Designing an antibody Fv against cystatin A

Cystatin A is a small protein inhibitor of papain-like cysteine proteases. The site addressed here combined an acidic helix, part of the neighbouring sheet, and a stretch rich in proline and glutamine.

Target sequence: MMPGGLTEAKPATPEIQEIANEVKPQLEEQTNQSFEEFEAVEYKTQVVAGINYYIKVRVGHNTYIHMKIFKPLPQQRQSLTLTGYQTDKSKEDELTGF

Starting Fv: VH: QVQLVQSGAEVKKPGSSVKVSCKASGGTISVYAMHWVRQAPGQGLEWMGEIWAAAGYTDYNQRFKGRVTITADESTSTAYMELSSLRSEDTAVYYCARARNDGLTYRIEIWGQGTLVTVSS VL: DIVMTQTPLSLSVTPGQPASISCRSSQSLLHSNGNNLLHWYLQKPGQSPQLLIYEASNRFSGVPDRFSGSGSGTDFTLKISRVEAEDVGVYYCMQDLQSPFTFGQGTKLEIK

Computed backbone of the complex, before any changes:
């Protein structure tokens, strides 16, 4: 049984990159950084009332950030929310539930 | 580009069931909502329901009173609609459609070719 | 259910002339996020519906700029500035504010 209903990691798709791009401004504001590289490489999901996306994003050479993004159910018509992040991650660091 | 390819036309008797498939070719359904809309001959469009399989979310038009079941298989990028207890009034073209679901915007953008289901006694 | 009422139900237009289609909803389609959840679709003869305008006024990708949408709340309009032969078909407005999602009855556009 996966912890908290978290899926196994999957390679990022163009659709996952779009999700990452949508919250990029929130990440930049909260970290006070500007990211020229922002490539989603893998992700996990967790079913809630909506979905939490945990996305590993490459932001530089051997430099990764893990993002937690909440996508609500359609009826809520609410923007994707960056609900957490972990900086200074390596390529080998596994996405976890946070 | 992504295409939604539906199963072929069917002829059914009253009281039976039909299951129509809808495969997303060249894309995925995981991050999208999949809708089913029908159109009786010479009539307008009627929304039947939706599924967002990754979120375990379904929603149905209550006028079908549990006769419709919408499912999906993310691994094959295929959505299904099953309509039970068929009546002659269920003769229609059944469309699947894929909706953008980016939080603020939720709209059907891509439609399948439609599947004619004919219910005759 | 939110009832969507289109007028006219049929429209015959000389090529190059404008066309206007009205859609009225039984309750406001303005969501608290500021968007009107009203969309316009065209179903050409023998084809599936295709998206033209989303959220009242935004043209979908690849849609000619002769198509425009306007309105808010309960009253919405689709305009075609210069009708072309390829514009024939049935136009539907659709709301997705509240389940069940509902369509207008359709407006059939024909060329004179």
């Amino acid at each position: 049984m996966m912890p908290g209903g978290l899926t196994e990691a999957k390679p990022a798709t163009p659709e996952i990159q779009e999700i990452a791009n949508e919250v990029k401004p929130q990440l930049e504001e909260q970290t006070n950084q500007s990211f020229e590289e922002f490539e989603a490489v893998e992700y996990k999901t967790q079913v809630v009332a909506g979905i939490n996306y945990y996305i590993k994003v490459r932001v530089g050479h051997n430099t990764y950030i893990h993002m937690k993004i909440f996508k609500p159910l359609p009826q809520q018509r609410q923007s994707l929310t960056l609900t957490g992040y972990q900086t200074d991650k390596s390529k080998e660091d596994e996405l976890t539930g946070f | 580009q992504v295409q939604l390819v539906q199963s072929g036309a069917e002829v059914k008797k009253p009281g039976s069931s039909v299951k129509v498939s809808c495969k997303a070719s060249g894309g995925t359904i995981s991050v999208y909502a999949m809708h089913w809309v029908r159109q009786a001959p010479g009539q307008g469009l009627e929304w039947m329901g939706e599924i967002w399989a990754a979120a375990g979310y379904t929603d149905y038009n209550q006028r079908f009173k549990g006769r419709v079941t919408i499912t999906a298989d993310e691994s094959t990028s295929t959505a299904y609609m099953e309509l039970s207890s068929l009546r002659s009034e269920d003769t229609a073209v059944y469309y699947c459609a894929r909706a953008r679901n980016d939080g603020l915007t939720y709209r059907i953008e891509i439609w399948g070719q439609g599947t004619l289901v004919t219910v005759s006694s | 259910d939110i009832v969507m009422t289109q007028t006219p139900l049929s429209l015959s237009v000389t090529p190059g002339q404008p066309a206007s289609i009205s859609c009225r909803s039984s309750q406001s389609l303005l969501h608290s996020n500021g968007n009107n959840l009203l969309h316009w679709y065209l179903q050409k003869p023998g084809q599936s519906p295709q998206l033209l305008i989303y959220e009242a006024s935004n043209r979908f990708s690849g849609v000619p700029d002769r198509f425009s949408g306007s309105g808010s709340g309960t009253d919405f309009t689709l305009k075609i500035s210069r009708v072309e032969a390829e514009d024939v078909g049935v136009y539907y407005c659709m709301q997705d504010l509240q389940s069940p999602f509902t369509f207008g009855q359709g407006t059939k556009l024909e060329i004179k």

Binder residues are marked HC (heavy chain) or LC (light chain), and unmarked residues belong to the target. Numbering is sequential along each chain and follows no antibody scheme. All structures and binding outcomes came from predictions of the interface, and none was checked by experiment.

In the starting model, the first heavy-chain loop lay against Glu15 on the helix, the second covered Ile51 and Lys71 through Gln75, and the third reached between Glu22 and the stretch around Gln78. The light chain gathered around Arg77. This Fv was the initial working design, meaning the best so far, from which each candidate was made and against which it was judged.

The first candidate, HC Ala55Ile, enlarged a small residue that rested on Ile51. Computed binding went down, and the complex could not be modelled reliably. A branched side chain may have needed more room than this spot offered.

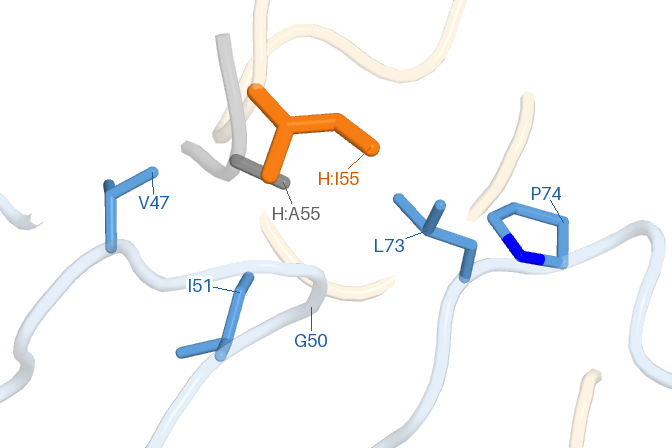
HC Ala55Ile near Val47, Ile51 and Leu73, with the old side chain in gray, the new one in orange and target residues in blue. Here and below, any dashes link polar atoms that lie close in one sampled model; some don't hold up in repeat predictions, and the text doesn't count them.

LC Asp96Pro replaced a residue that held Arg77 through both a salt bridge and a backbone hydrogen bond. The mutation lowered computed binding and left no dependable pose. Proline has no charge and restricts the backbone, so it plausibly disturbed both interactions.

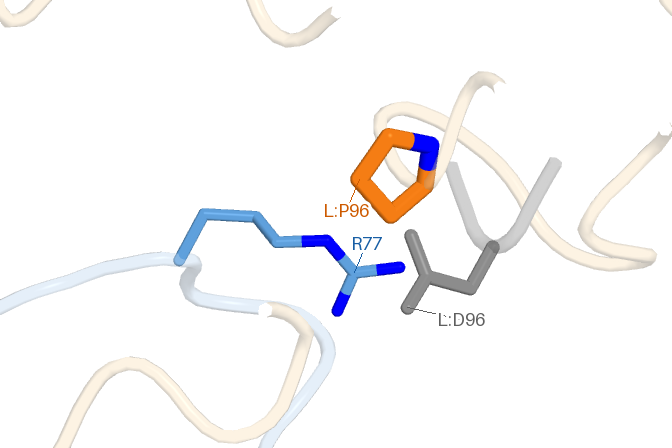
LC Asp96Pro beside target Arg77.

HC Trp52His + Tyr57Glu changed two aromatic residues. The tryptophan covered Ile51 and Lys71 through Pro74, while the tyrosine lay along Leu73, Pro74 and Gln75 and hydrogen-bonded to the last. Computed binding fell, and the placement of the Fv became uncertain. Smaller, more polar side chains probably suited this largely nonpolar patch less well, though neither mutation was tested alone.

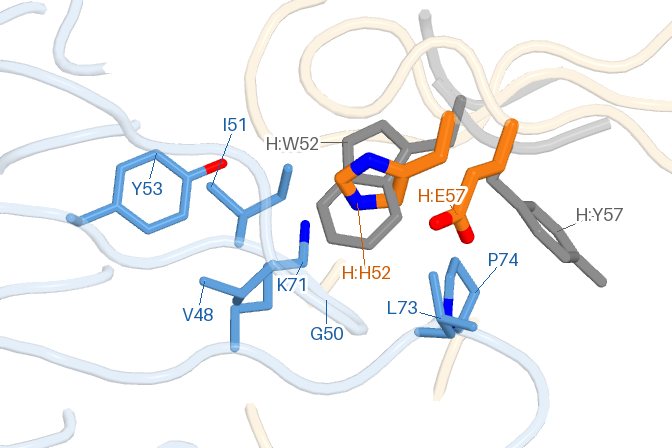
HC Trp52His + Tyr57Glu with target Ile51, Lys71, Leu73 and Pro74.

In HC Tyr32Arg + Asn101Ile, the original tyrosine touched Glu15, and the asparagine lay against Lys71 and bonded to it through the backbone. Computed binding went down. Arginine near a glutamate might have seemed attractive, but there was no trustworthy pose to show what either new residue did.

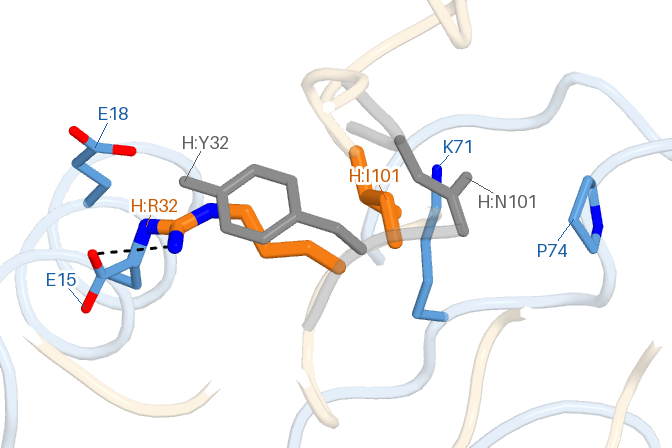
HC Tyr32Arg + Asn101Ile with target Glu15, Glu18, Lys71 and Pro74.

HC Asp102Leu + Thr105Val replaced an aspartate close to the similarly charged Glu22 and a threonine with no lasting target contact. Computed binding rose sharply, and the candidate became the working design. The leucine nestled against Glu18, Ile19, Glu22 and Leu80, while the valine stayed off the target. HC Asn101 traded packing on Lys71 for another hydrogen bond to it, and LC Asn33 lost its bond to the Arg77 backbone.

The likely explanation was that repulsion had given way to nonpolar packing. Even an acidic helix offers such packing, through its hydrophobic residues and the carbon stems of its glutamates. An indirect contribution from the valine could not be excluded.

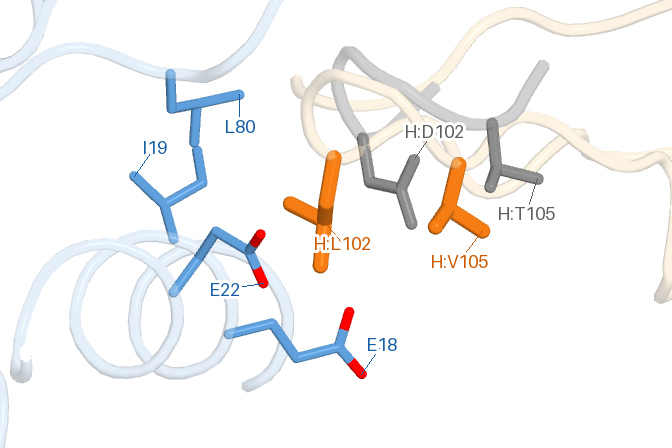
HC Asp102Leu + Thr105Val with target Glu18, Ile19, Glu22 and Leu80.

Next came HC Thr28Ser + Ala33Pro. The threonine touched Thr13 and Glu15, with a backbone hydrogen bond to the latter, and the alanine had no consistent partner. Computed binding went up, so both mutations entered the working design. Serine kept the Glu15 contacts, proline met Pro74, and framework residue HC Glu74 gained a salt bridge to Lys10, although HC Tyr57 lost contacts with Leu73 through Gln75. Added packing or a stiffer loop may have helped, but the two mutations could not be separated.

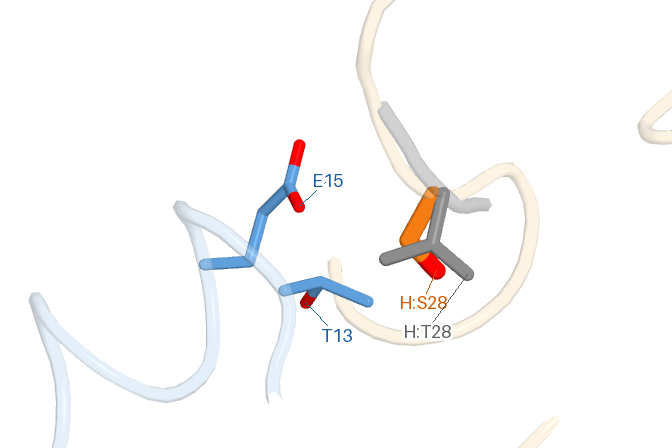
HC Thr28Ser beside target Thr13 and Glu15.

HC Val31Ile + Trp52Phe altered a valine resting on Glu15 and the tryptophan spanning Gly50, Ile51 and Lys71 through Pro74. A steep fall in computed binding followed. Isoleucine lay against Ile16 and Tyr53 instead, phenylalanine reached only Ile51 and Pro74, and HC Asn101 lost its backbone bond to Lys71. Both mutations were chemically conservative, yet together they apparently spoiled a fit that depended on size and shape.

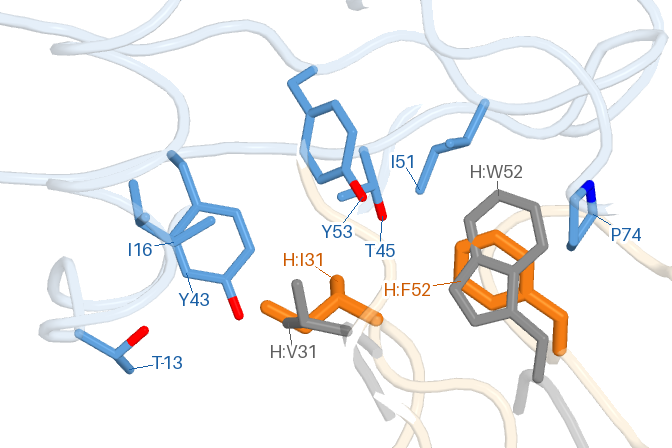
HC Val31Ile + Trp52Phe with target Ile16, Ile51, Tyr53 and Pro74.

HC Ala54Gly + Gly103Ser removed a methyl group from against Ile51 and added a side chain where glycine skimmed Arg77 through Leu80. Computed binding declined. The new glycine only grazed Val47 and Ile51, the serine found no firm partner, and the salt bridge to Lys10 disappeared. The pair seemed to give up useful packing for little return.

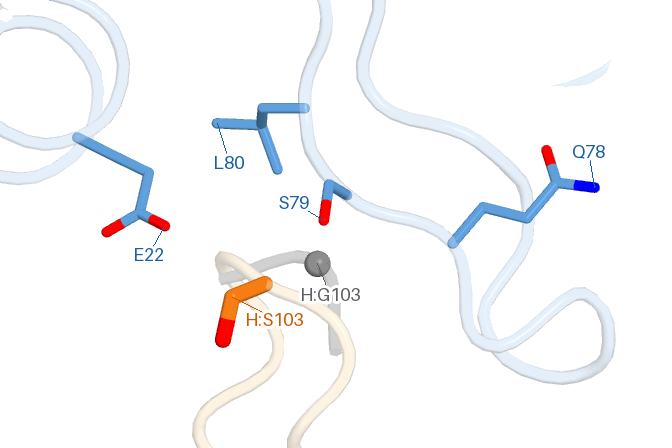
HC Gly103Ser among target Glu22, Gln78, Ser79 and Leu80.

HC Gly103Arg + Leu104Trp changed the same glycine along with a leucine that leaned on Gln78. This candidate sent computed binding down. Arginine formed a salt bridge with Glu22, but tryptophan merely brushed Arg77 through Ser79. The new charge pair presumably could not offset lost packing or reduced loop freedom.

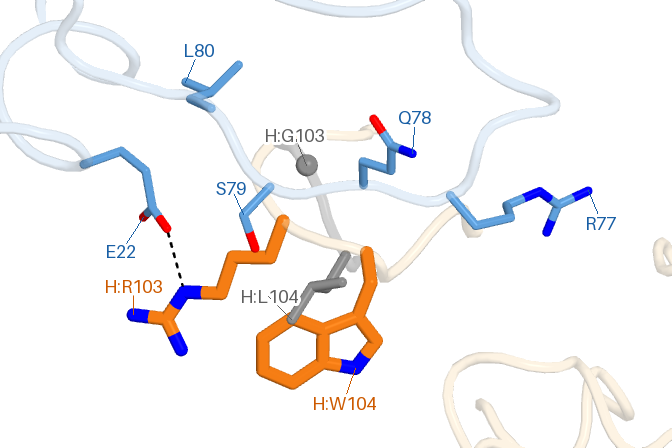
HC Gly103Arg + Leu104Trp with target Glu22 and Arg77 through Leu80.

HC Gly103Val + Tyr106Arg replaced the lightly engaged glycine and a tyrosine lying against Pro74 and Arg77. Computed binding dropped. Valine made only glancing contacts, and the new arginine kept Pro74 but brought its positive charge close to Arg77. Repulsion was a plausible cause, alongside the loss of the Lys10 salt bridge and the backbone bond to Lys71.

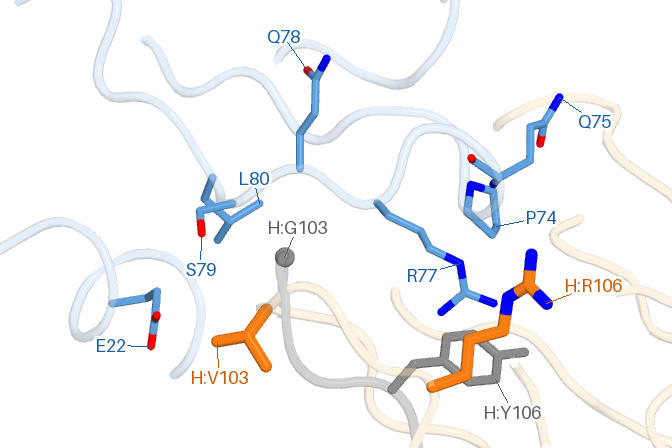
HC Gly103Val + Tyr106Arg with target Glu22, Pro74, Arg77 and Gln78.

In HC Gly103Thr + Ile108Met, the glycine beside Arg77 through Leu80 changed together with an isoleucine that had no regular target contact. The result was lower computed binding. Threonine scarcely reached Glu22, and methionine remained unengaged. HC Tyr57 regained contacts, but HC Arg100 lost its salt bridge to Glu18 and HC Arg98 its packing on Glu15, suggesting that the third loop had shifted against the helix.

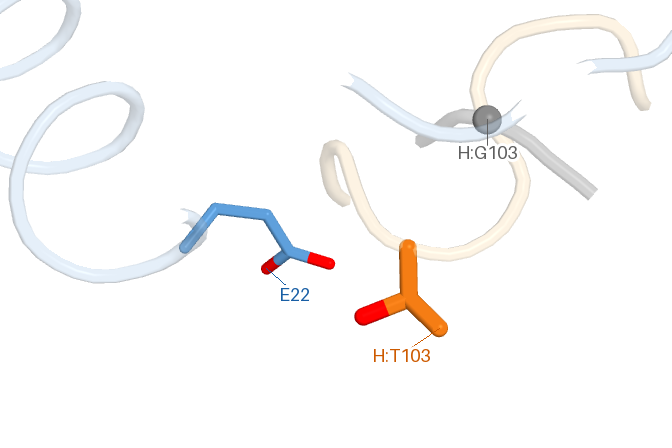
HC Gly103Thr near target Glu22, with the old binder laid onto the new pose.

HC Arg98Ser + LC Phe101Tyr involved both chains. The arginine lay against Glu15 in a salt bridge, whereas the phenylalanine hardly met Arg77. Computed binding went far down. Serine had no stable contact, tyrosine only skimmed Gln75 and Arg77, and HC Asn101 lost a hydrogen bond to Lys71. Removing the charge partner of Glu15 was the likeliest cause, although this candidate did not isolate it.

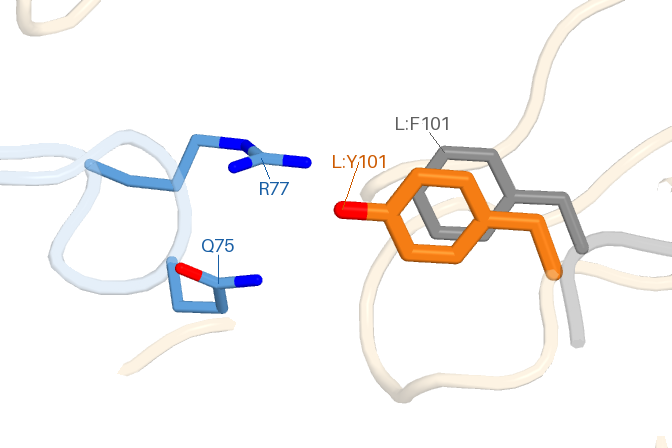
LC Phe101Tyr beside target Gln75 and Arg77.

HC Ser28Tyr + Val31Ile enlarged two residues that touched Glu15, the serine also through a backbone hydrogen bond. Computed binding fell heavily. Tyrosine settled on Thr13 and isoleucine on Tyr53, so both left Glu15, and HC Arg98 stopped packing against it too. Extra bulk probably displaced the loop from this glutamate. Both candidates containing HC Val31Ile had fared very poorly, which cast suspicion on it without proving it responsible.

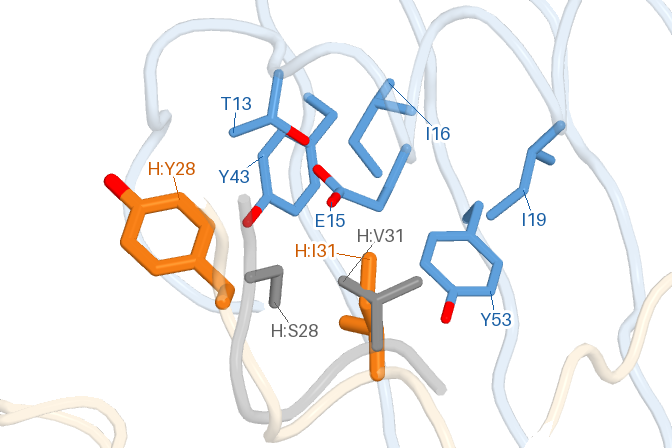
HC Ser28Tyr + Val31Ile with target Thr13, Glu15, Ile16 and Tyr53.

HC Met34Ile exchanged a first-loop residue that made no sustained contact with the target. Computed binding went up, and the mutation joined the working design. Isoleucine did not engage the target either. Elsewhere, LC His31 gained a hydrogen bond to the Gln75 backbone, while HC Pro33 left Pro74 and HC Trp52 left Gly50 and Pro72. These contacts did not clearly explain the gain, which may have come from packing within the Fv.

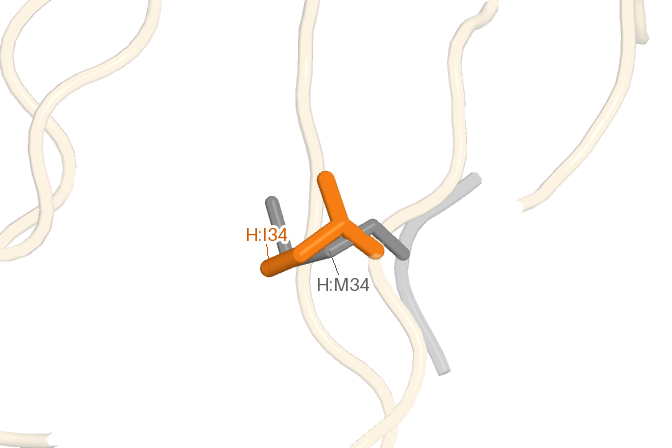
HC Met34Ile, with no target residue close enough to be drawn.

HC Asn101Trp put a large ring in place of the asparagine that touched Lys71 and bonded to it through the backbone. Computed binding decreased. Yet tryptophan kept that bond and spread across Lys71 through Pro74, so the contacts alone gave no explanation. Crowding was one possibility, since HC Trp52 already occupied much of that surface.

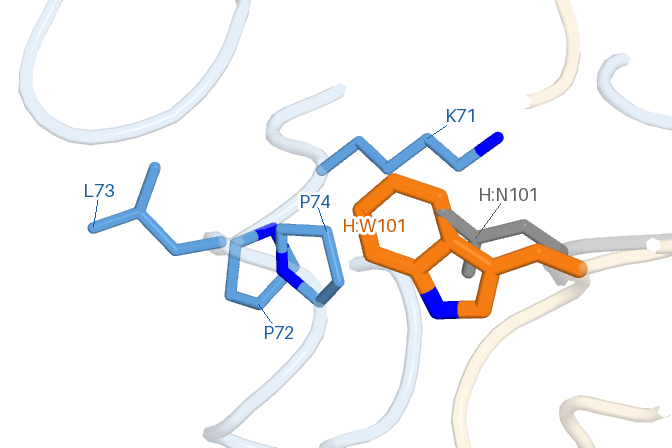
HC Asn101Trp against target Lys71, Pro72, Leu73 and Pro74.

HC Arg100Ser replaced the salt-bridge partner of Glu18. The drop in computed binding was large. Serine made no lasting target contact, and no other contacts changed. Because the mutation stood alone, it gave clear evidence that this arginine mattered in the model, most likely by complementing the acidic helix.

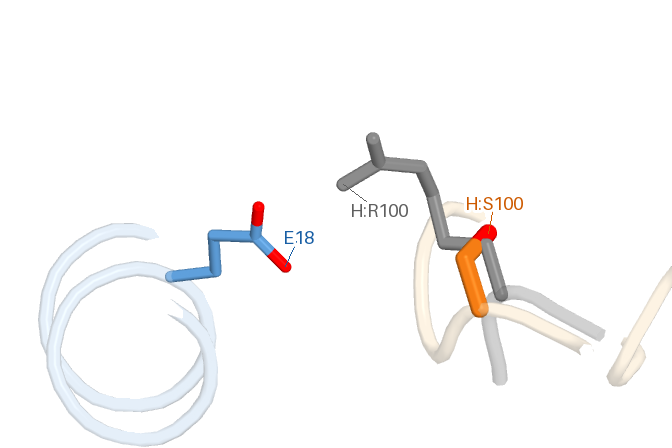
HC Arg100Ser near target Glu18.

HC Gly27Arg + Gly103Tyr added side chains to two glycines, the first in faint contact with Pro14 and Glu15, the second with Arg77, Gln78 and Leu80. Computed binding went down sharply. Arginine formed a salt bridge with Glu15, while tyrosine only grazed Glu22. Meanwhile HC Ser28 lost Thr13, HC Val31 lost Ile16, and the Lys10 salt bridge broke. Accommodating the larger residues probably cost more than the new charge pair supplied.

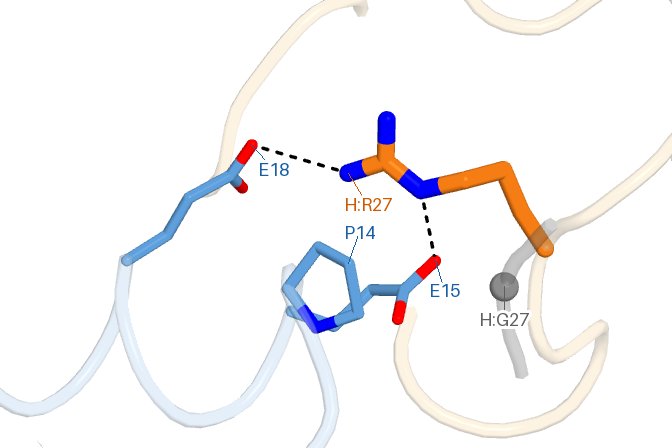
HC Gly27Arg with target Pro14, Glu15 and Glu18.

The best design overall was therefore the one carrying HC Thr28Ser + Ala33Pro + Met34Ile + Asp102Leu + Thr105Val, with the light chain unchanged. Its computed binding was far above that of the start, and its interface was predicted with confidence.

Final Fv: VH: QVQLVQSGAEVKKPGSSVKVSCKASGGSISVYPIHWVRQAPGQGLEWMGEIWAAAGYTDYNQRFKGRVTITADESTSTAYMELSSLRSEDTAVYYCARARNLGLVYRIEIWGQGTLVTVSS VL: DIVMTQTPLSLSVTPGQPASISCRSSQSLLHSNGNNLLHWYLQKPGQSPQLLIYEASNRFSGVPDRFSGSGSGTDFTLKISRVEAEDVGVYYCMQDLQSPFTFGQGTKLEIK

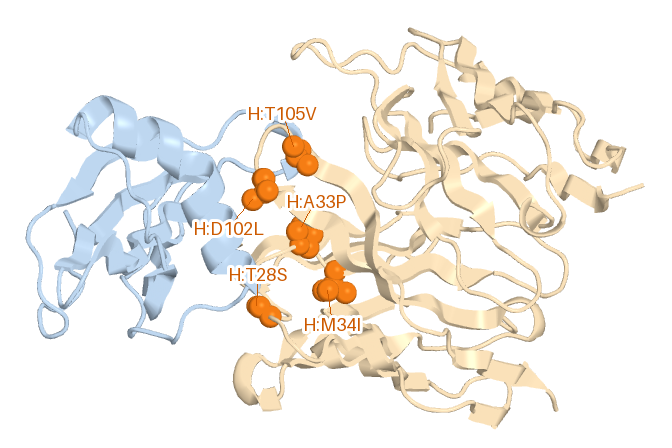
The whole final complex, with the target in pale blue, the binder in pale orange and the side chains that differ from the start as orange spheres.

Along the target's helix, the predictions favored well-placed positive charge beside nonpolar packing. HC Arg98 paired with Glu15, HC Arg100 with Glu18, and HC Leu102 lay against Glu18, Ile19 and Glu22. Compact HC Ser28 and HC Val31 fitted around Glu15, supported by HC Tyr32, and isoleucine was preferred to methionine at HC position 34, away from the target. Across the rest of the site, the predictions favored broad aromatic side chains, with HC Trp52 over Ile51, Leu73 and Pro74 and HC Tyr106 against Pro74 and Arg77. They also favored the modest, polar HC Asn101 at Lys71 and the acidic LC Asp96 at Arg77.

The predictions argued against placing like charges near Glu22 or Arg77, removing the established salt bridges, or adding bulk at HC positions 55 and 101. Paired mutations suggested the same caution about bulk at HC positions 27, 28 and 31. Glycine remained the safest choice at HC position 103, since every candidate that replaced it lowered computed binding, though always with a second mutation present. A new contact was seldom enough to raise computed binding when the existing hold on Glu15, Glu18 or Lys71 was loosened.